The target is a VOC (vicinal oxygen chelate) family protein from Phycisphaerae, possibly just one domain of it. The site is a stretch of strands and surrounding loops, with aromatic and aliphatic side chains set among charged ones, and the binder is a helical 64-residue minibinder.

Target sequence: MKCTHIALQVRDIDRTIAFYERYCGMRVIHERKDAFRVVWLGWGEDPPRFALVLLGKDYQENRPPEYQHIGLAVDSRAEVDEIAARARSHGLEVIWPPQDAGPIVGYFCGLRDPDGNMIEFSYGQRLG

Starting binder: SIPEDERKLAELQREKQALERAYEEAERSGAPESRLSSLRGDLHDNAWEQANYQARIRRARAAQ

The two are predicted to dock like this:
């Protein structure tokens, strides 16, 4: 099995697009509007290997569980630092400041998207 | 409370050190991959838990 997508109902699609473009290097790869707006975000692969799907359907307020997060691998410690610095320059709280958790876990930081979902950015994470 | 969270964070820091020692020992002794994989998972869980307690303490201090 492979994970091909995650679909989220979001408060404001355009705010969410800006977050994932700015911090995750994603871009709009598909957009549709019928009864409500649907946007796909990806990294521009052809065909896409993964899509984050945003749904402009009525959002019901909820708070994601404390430990719930999505992890994205980055290519360097400098990239982790740059993501956190960019967040601070835009007034976004860096929930997990860049930190080194050793050779197995690696170097990571964490931001919340506009709906409160935690996004981890890690370098050197060893899963296997 | 902040004192409870600080106590938990200290426990997690000690746990991390113990897990790191256990991993190094298991690796050196040729332990099965299943043992190494379990220790790696525990280290990841520990790191996420520490990061969350640090954020909780920081938020609570800013609210004082």
């Amino acid at each position: 099995m492979k994970c091909t997508h995650i679909a989220l109902q979001v408060r404001d699609i355009d705010r969410t697009i800006a977050f994932y473009e700015r911090y995750c290097g994603m871009r709009v790869i598909h957009e549709r509007k019928d009864a409500f707006r649907v946007v796909w975000l990806g990294w521009g692969e052809d065909p896409p290997r993964f899509a984050l799907v945003l749904l402009g359907k009525d959002y019901q307020e909820n708070r994601p569980p404390e430990y719930q997060h999505i992890g994205l691998a980055v290519d360097s410690r400098a990239e982790v630092d740059e993501i956190a610095a960019r967040a601070r320059s835009h007034g976004l709280e860096v929930i997990w400041p860049p930190q080194d958790a050793g050779p197995i876990v690696g170097y990571f930081c964490g931001l919340r998207d506009p709906d409160g979902n935690m996004i981890e950015f890690s370098y050197g994470q060893r899963l296997g | 409370s902040i004192p409870e969270d600080e106590r938990k964070l200290a426990e997690l820091q000690r746990e991390k050190q113990a897990l790191e020692r256990a991993y190094e020992e298991a690796e050196r002794s040729g332990a099965p991959e299943s043992r190494l994989s379990s220790l790696r998972g525990d280290l990841h869980d520990n790191a996420w838990e520490q990061a969350n307690y640090q954020a909780r303490i920081r938020r609570a201090r800013a609210a004082q």

Nothing here has been tested at the bench, so the structures and all effects on binding are computed. Each variant is built on and compared with the best design so far, the incumbent.

The binder initially docks mostly through its second helix. Its Arg40, Leu43 and His44 lie against target Ile104, while its Trp48, Ala51 and Asn52 gather around target Trp96.

Changing Arg40 to Lys and Glu49 to Asp leaves predicted binding about where it was. Lysine keeps the contact with target Ile104, still sits near the like charge of Arg126, and hydrogen bonds to the Gly128 backbone. Aspartate stays against target Tyr67 and adds a hydrogen bond to it. Both substitutions preserve charge, and the new bonds bring no evident gain, so the starting design stays.

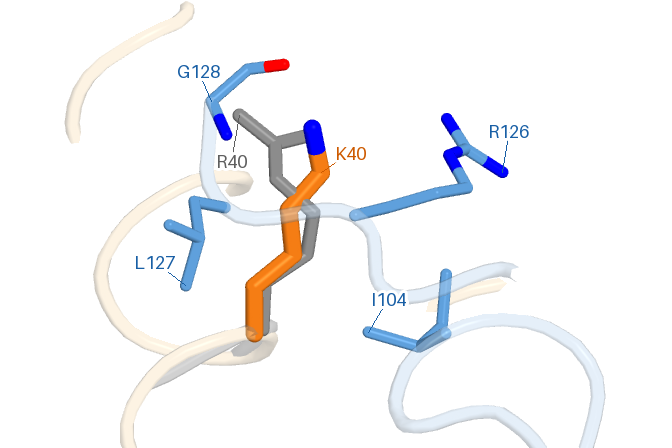
Arg40 to Lys near target Ile104, Arg126 and Gly128, with the old side chain gray, the new one orange and target residues blue. Each close-up shows one of several predicted models, with close polar atoms joined by dashes; the text follows the consensus of the predictions, so the two can differ.

A variant with Glu27 to Gln, Leu43 to Glu, Ala51 to Thr and Arg56 to Asn scores far below the incumbent. It has no reliable pose, so only the old contacts can guide us. Leu43 lies on target Ile104, Ala51 rests on Trp96 and Phe108, and Arg56 forms a salt bridge with Glu66. Putting polar groups on hydrophobic surfaces and removing that bridge could each contribute.

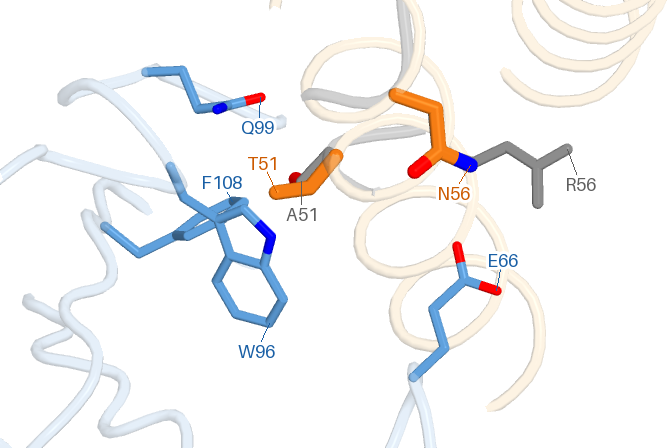
Ala51 to Thr and Arg56 to Asn, laid onto the earlier pose, with target Glu66, Trp96 and Phe108.

Arg40 to Glu with Ala51 to Ser is predicted to impair binding severely. Glutamate looks like a natural partner for target Arg126, yet no dependable complex emerges. It may cover Ile104 less well than arginine, or serine's hydroxyl may be unwelcome against the target's aromatic rings.

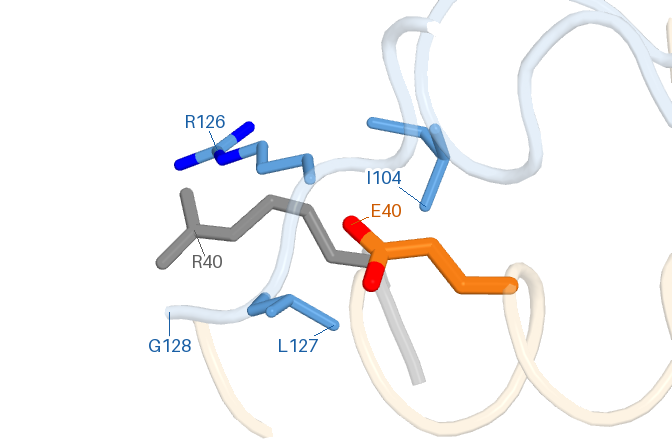
Arg40 to Glu beside target Ile104, Arg126 and Gly128.

With Glu49 to Leu and Ala51 to Asn, the design is expected to be a weaker binder. Its placement is uncertain. Leucine could plausibly take over the contact with target Tyr67, so I suspect the larger, polar asparagine, which replaces a methyl group nestled against Trp96 and Phe108.

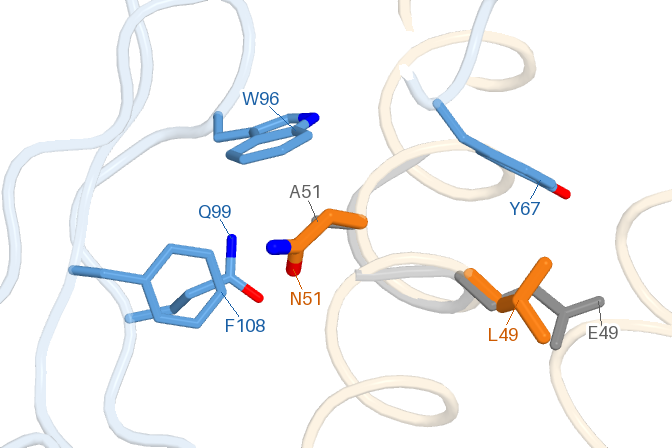
Ala51 to Asn and Glu49 to Leu, laid onto the earlier pose, with target Tyr67, Trp96 and Phe108.

Combining Asn52 to Lys with Arg58 to Glu is predicted to destabilize the complex, and leaves its geometry unresolved. In the incumbent, Asn52 hydrogen bonds to target Trp96, and Arg58 reaches the backbone of Ile95 while lying along Pro97. Lysine cannot accept a hydrogen bond and glutamate cannot donate one to a backbone carbonyl, so both links may be lost.

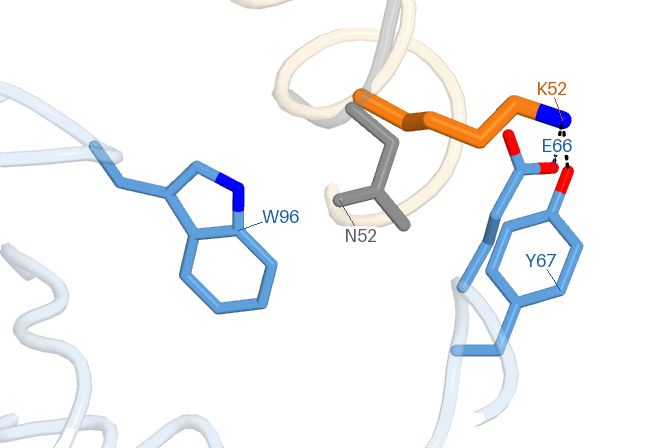
Asn52 to Lys among target Glu66, Tyr67 and Trp96.

Arg40 to Met together with Asn52 to Asp scores level with the incumbent. Methionine keeps the packing on target Ile104 and Gly128 without a charge next to Arg126. Aspartate trades the Trp96 bond for a salt bridge to target Arg63, but sits close to the negative Glu66. The binder shifts, its Glu15 pairing with target Arg32 as its Arg56 leaves Glu66. Gains and losses appear to cancel, and the incumbent stays.

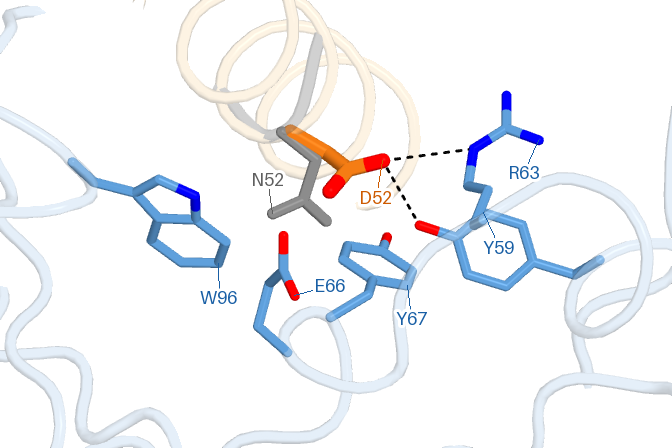
Asn52 to Asp, with the old binder laid onto the new pose, near target Arg63, Glu66, Tyr67 and Trp96.

The variant carrying Ala51 to Leu and Arg58 to Lys scores below the incumbent. No trustworthy pose is found. Leucine suits target Trp96 and Phe108 chemically but may not fit where alanine does, and lysine may not reproduce arginine's hold on the Ile95 backbone.

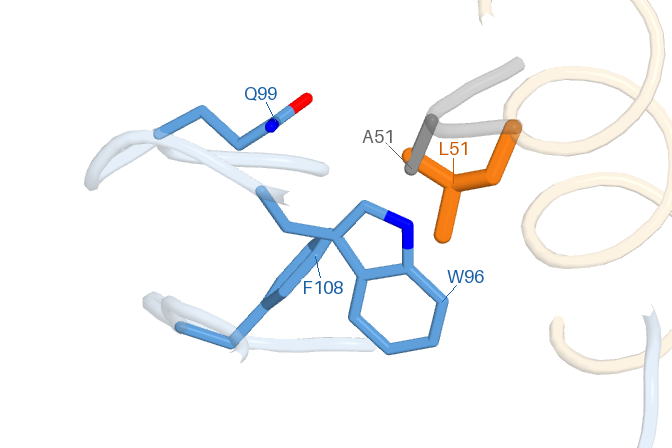
Ala51 to Leu against target Trp96, Gln99 and Phe108.

His44 to Asn plus Asp45 to Phe is predicted to improve binding. Asp45 had no persistent partner, whereas phenylalanine settles among target Phe36, Val38, Trp40, Leu55, Tyr67 and Arg32. Asn44 gives up histidine's packing on Ile104 and Val105 but hydrogen bonds to Gln125 and the Arg126 backbone. Filling a largely hydrophobic pocket is the likelier source of the gain, though the substitutions are not tested apart. Both carry forward in the new incumbent.

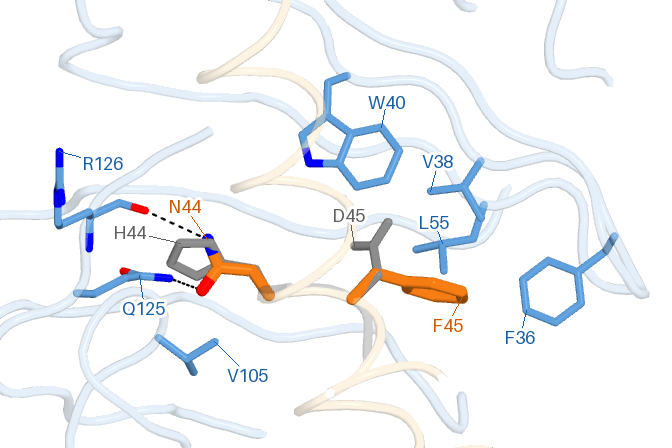
His44 to Asn and Asp45 to Phe, with the old binder laid onto the new pose, and target Phe36, Val38, Trp40, Leu55, Gln125 and Arg126.

Tyr23 to Leu and Ser38 to Gln together are expected to make a much weaker binder, with no well-defined pose. Tyr23, on the first helix, both touches target Ile104 and hydrogen bonds to Arg126, a bond leucine cannot make. Ser38 hydrogen bonds to target His30 at close range, where glutamine may be too long.

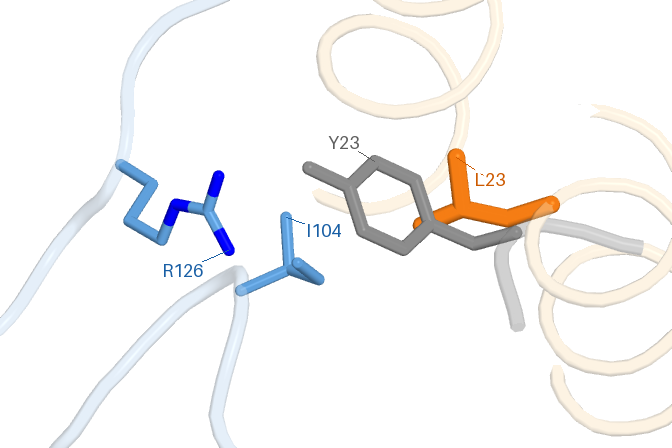
Tyr23 to Leu beside target Ile104 and Arg126.

Substituting Ala47 to Glu and Gln54 to Arg is predicted to destabilize the complex greatly. The docking becomes uncertain. Gln54 only grazes target Gln99, but Ala47 sits on Val105 and Phe108, where a carboxylate would probably be crowded and poorly solvated.

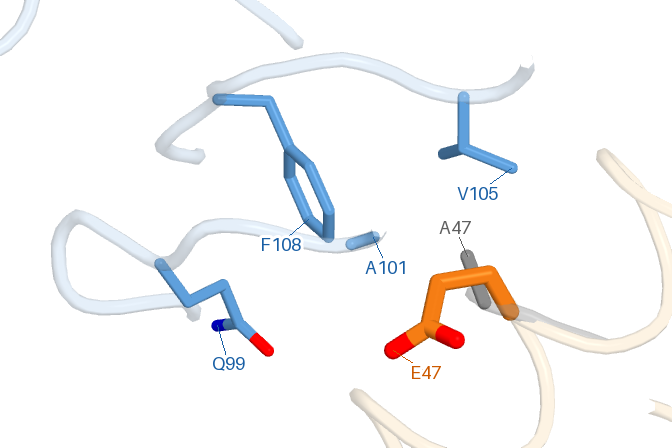
Ala47 to Glu near target Val105 and Phe108.

Next come Glu33 to Asn, Phe45 to Leu, Trp48 to Asn and Ala51 to Tyr, which score far below the incumbent and give no credible pose. Glu33 lies by target Asp46, but the other changes look more disruptive. They shrink the side chain in the Trp40 pocket, remove the large ring that touches target His69 and Trp96 and bonds to Glu120, and add bulk against Phe108. The blame cannot be apportioned.

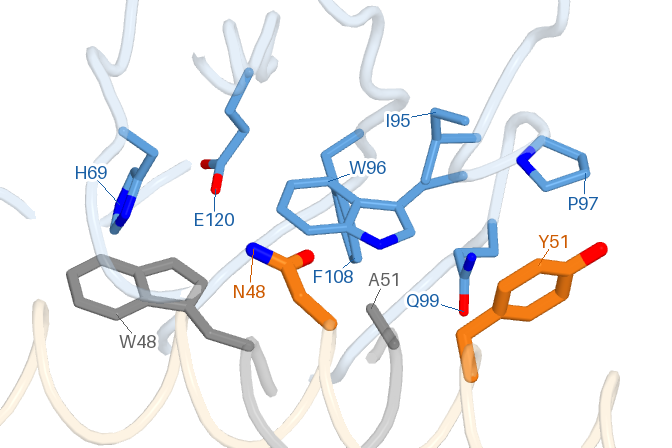
Trp48 to Asn and Ala51 to Tyr among target His69, Trp96, Phe108 and Glu120.

The combination of Gly41 to Ser, Trp48 to Arg, Glu49 to Met and Asn52 to Ser is expected to be a much stronger binder. Arginine still lies against target His69 and Trp96, and replaces tryptophan's hydrogen bond to Glu120 with a salt bridge. Ser41 touches target His30 and Trp40 and bonds to the Gly128 backbone, where glycine made little contact. Met49 offers Tyr67 a nonpolar partner, and Ser52 keeps the Trp96 hydrogen bond. The charge pair is an appealing explanation, but the result belongs to the whole set, which becomes the incumbent.

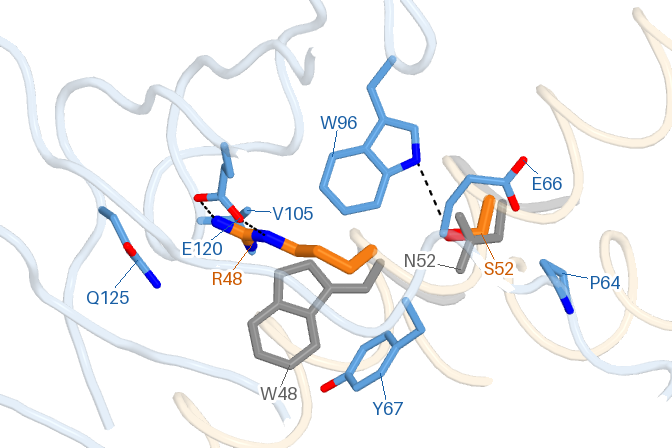
Trp48 to Arg and Asn52 to Ser with target Pro64, Tyr67, Trp96 and Glu120.

For Arg40 to Ile with Leu43 to Phe, the prediction is sharply impaired binding. Both new side chains still touch target Ile104, and the like-charge pairing with Arg126 is gone. Arginine's hydrogen bond to the Leu127 backbone is also lost, but the contacts hardly explain so large a drop.

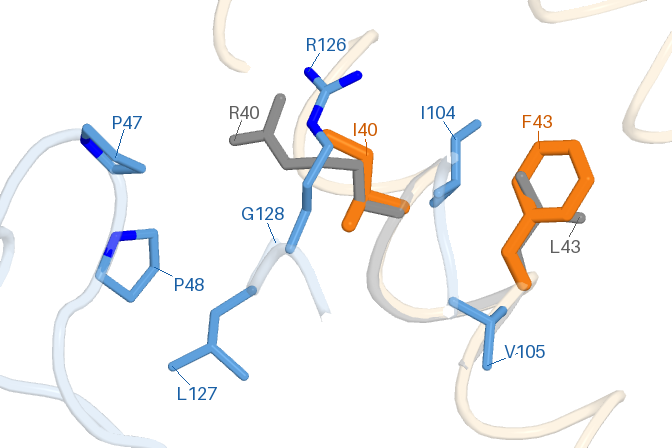
Arg40 to Ile and Leu43 to Phe near target Ile104, Arg126 and Leu127.

Pairing Arg40 to Leu with Ser52 to Asp scores far below the incumbent. No convincing pose remains. Leucine cannot bond to the target's Leu127 backbone, and aspartate may give up the Trp96 bond, as it did earlier. Since Met40 with Asp52 was tolerated in the starting design, either the shape at position 40 or the changed surroundings may matter.

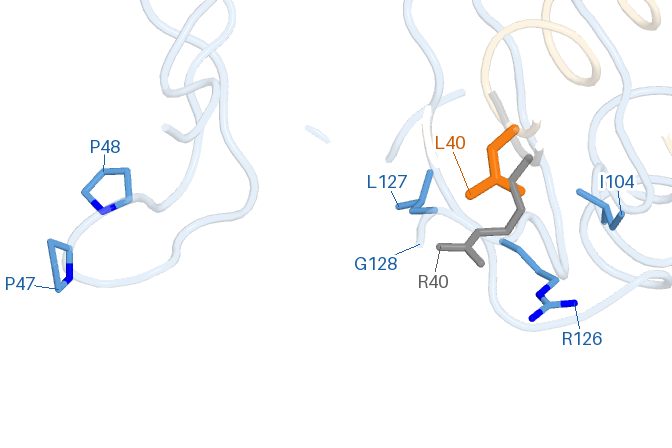
Arg40 to Leu beside target Ile104, Arg126 and Leu127.

Arg48 to His and Arg58 to His are predicted to destabilize the complex markedly. His48 still hydrogen bonds to target Glu120, but the salt bridge and the Tyr67 contact disappear. His58 no longer holds Ile95 or Pro97, and binder Ser52 loses its bond to Trp96. Shorter and mostly uncharged, histidine seems a poor stand-in for arginine in this pair.

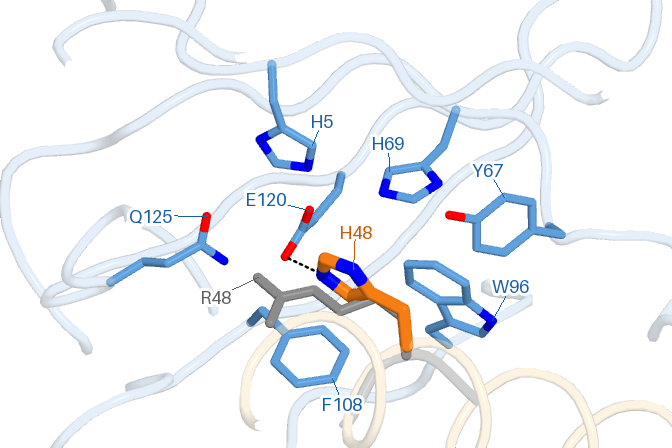
Arg48 to His among target Tyr67, His69, Trp96 and Glu120.

With Lys16 to Phe and Ser38 to Asn, the variant is expected to be a far weaker binder. Phe16 gains a contact with target Val105, but Asn38 loses serine's hydrogen bonding to His30, and binder Phe45 slips away from Arg32. Together with the earlier glutamine variant, this suggests that position 38 needs to stay small.

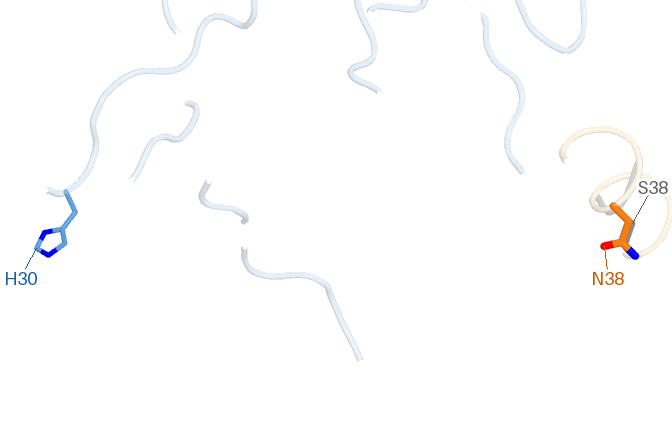
Ser38 to Asn next to target His30.

Asp42 to Glu with Gln50 to Met is predicted to improve binding. Glutamate keeps the salt bridge to target Arg32 and the hydrogen bond to His30, and its extra methylene accompanies new packing against His30. Neither residue at position 50 has a lasting target contact, so any contribution there may be indirect, perhaps through helix stability. Both substitutions are kept.

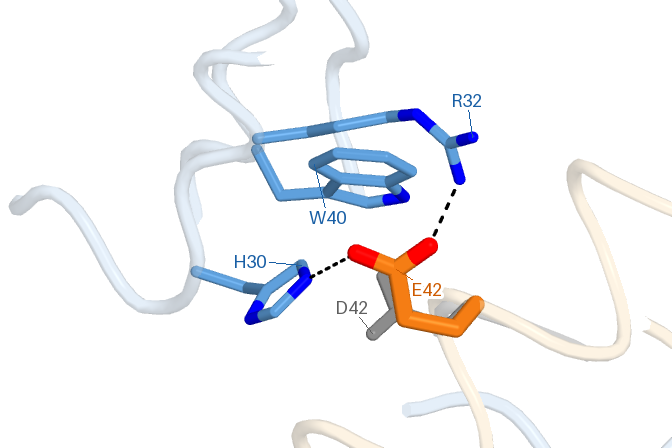
Asp42 to Glu with target His30, Arg32 and Trp40.

That variant is the best overall, scoring far above the start with a confidently modelled interface. It carries Ser41, Glu42, Asn44, Phe45, Arg48, Met49, Met50 and Ser52.

Final binder: SIPEDERKLAELQREKQALERAYEEAERSGAPESRLSSLRSELNFNARMMASYQARIRRARAAQ

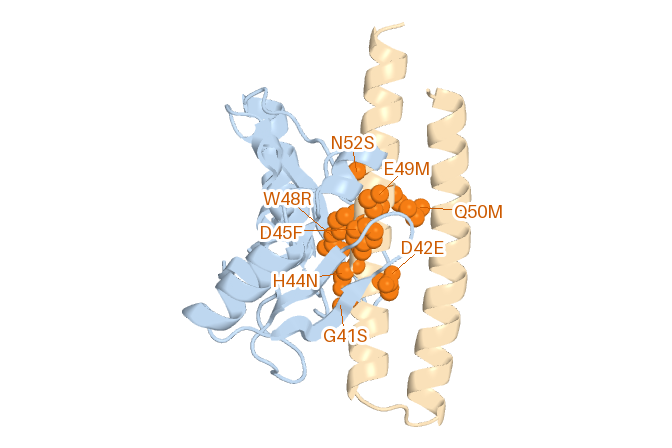
The final complex, with the target pale blue, the binder pale orange and side chains that differ from the start as orange spheres.

Bearing in mind that every substitution comes with others, the predictions favor a helix with an aromatic ring at binder position 45, filling the pocket around target Phe36, Val38 and Trp40, and arginine at 48, reaching past Trp96 to Glu120. They favor alanine at binder positions 47 and 51 against target Phe108, serine at 38 and glutamate at 42 by His30 and Arg32, and small hydrogen-bonding residues at 41, 44 and 52. Around the edges, binder Tyr23, Leu43 and a long, unbranched side chain at 40 cover target Ile104, while binder Arg58 holds the Ile95 backbone. What to avoid, on this computed evidence, is extra bulk or polarity at 47 and 51, larger residues at 38, and shorter replacements for the arginines at 48 and 58.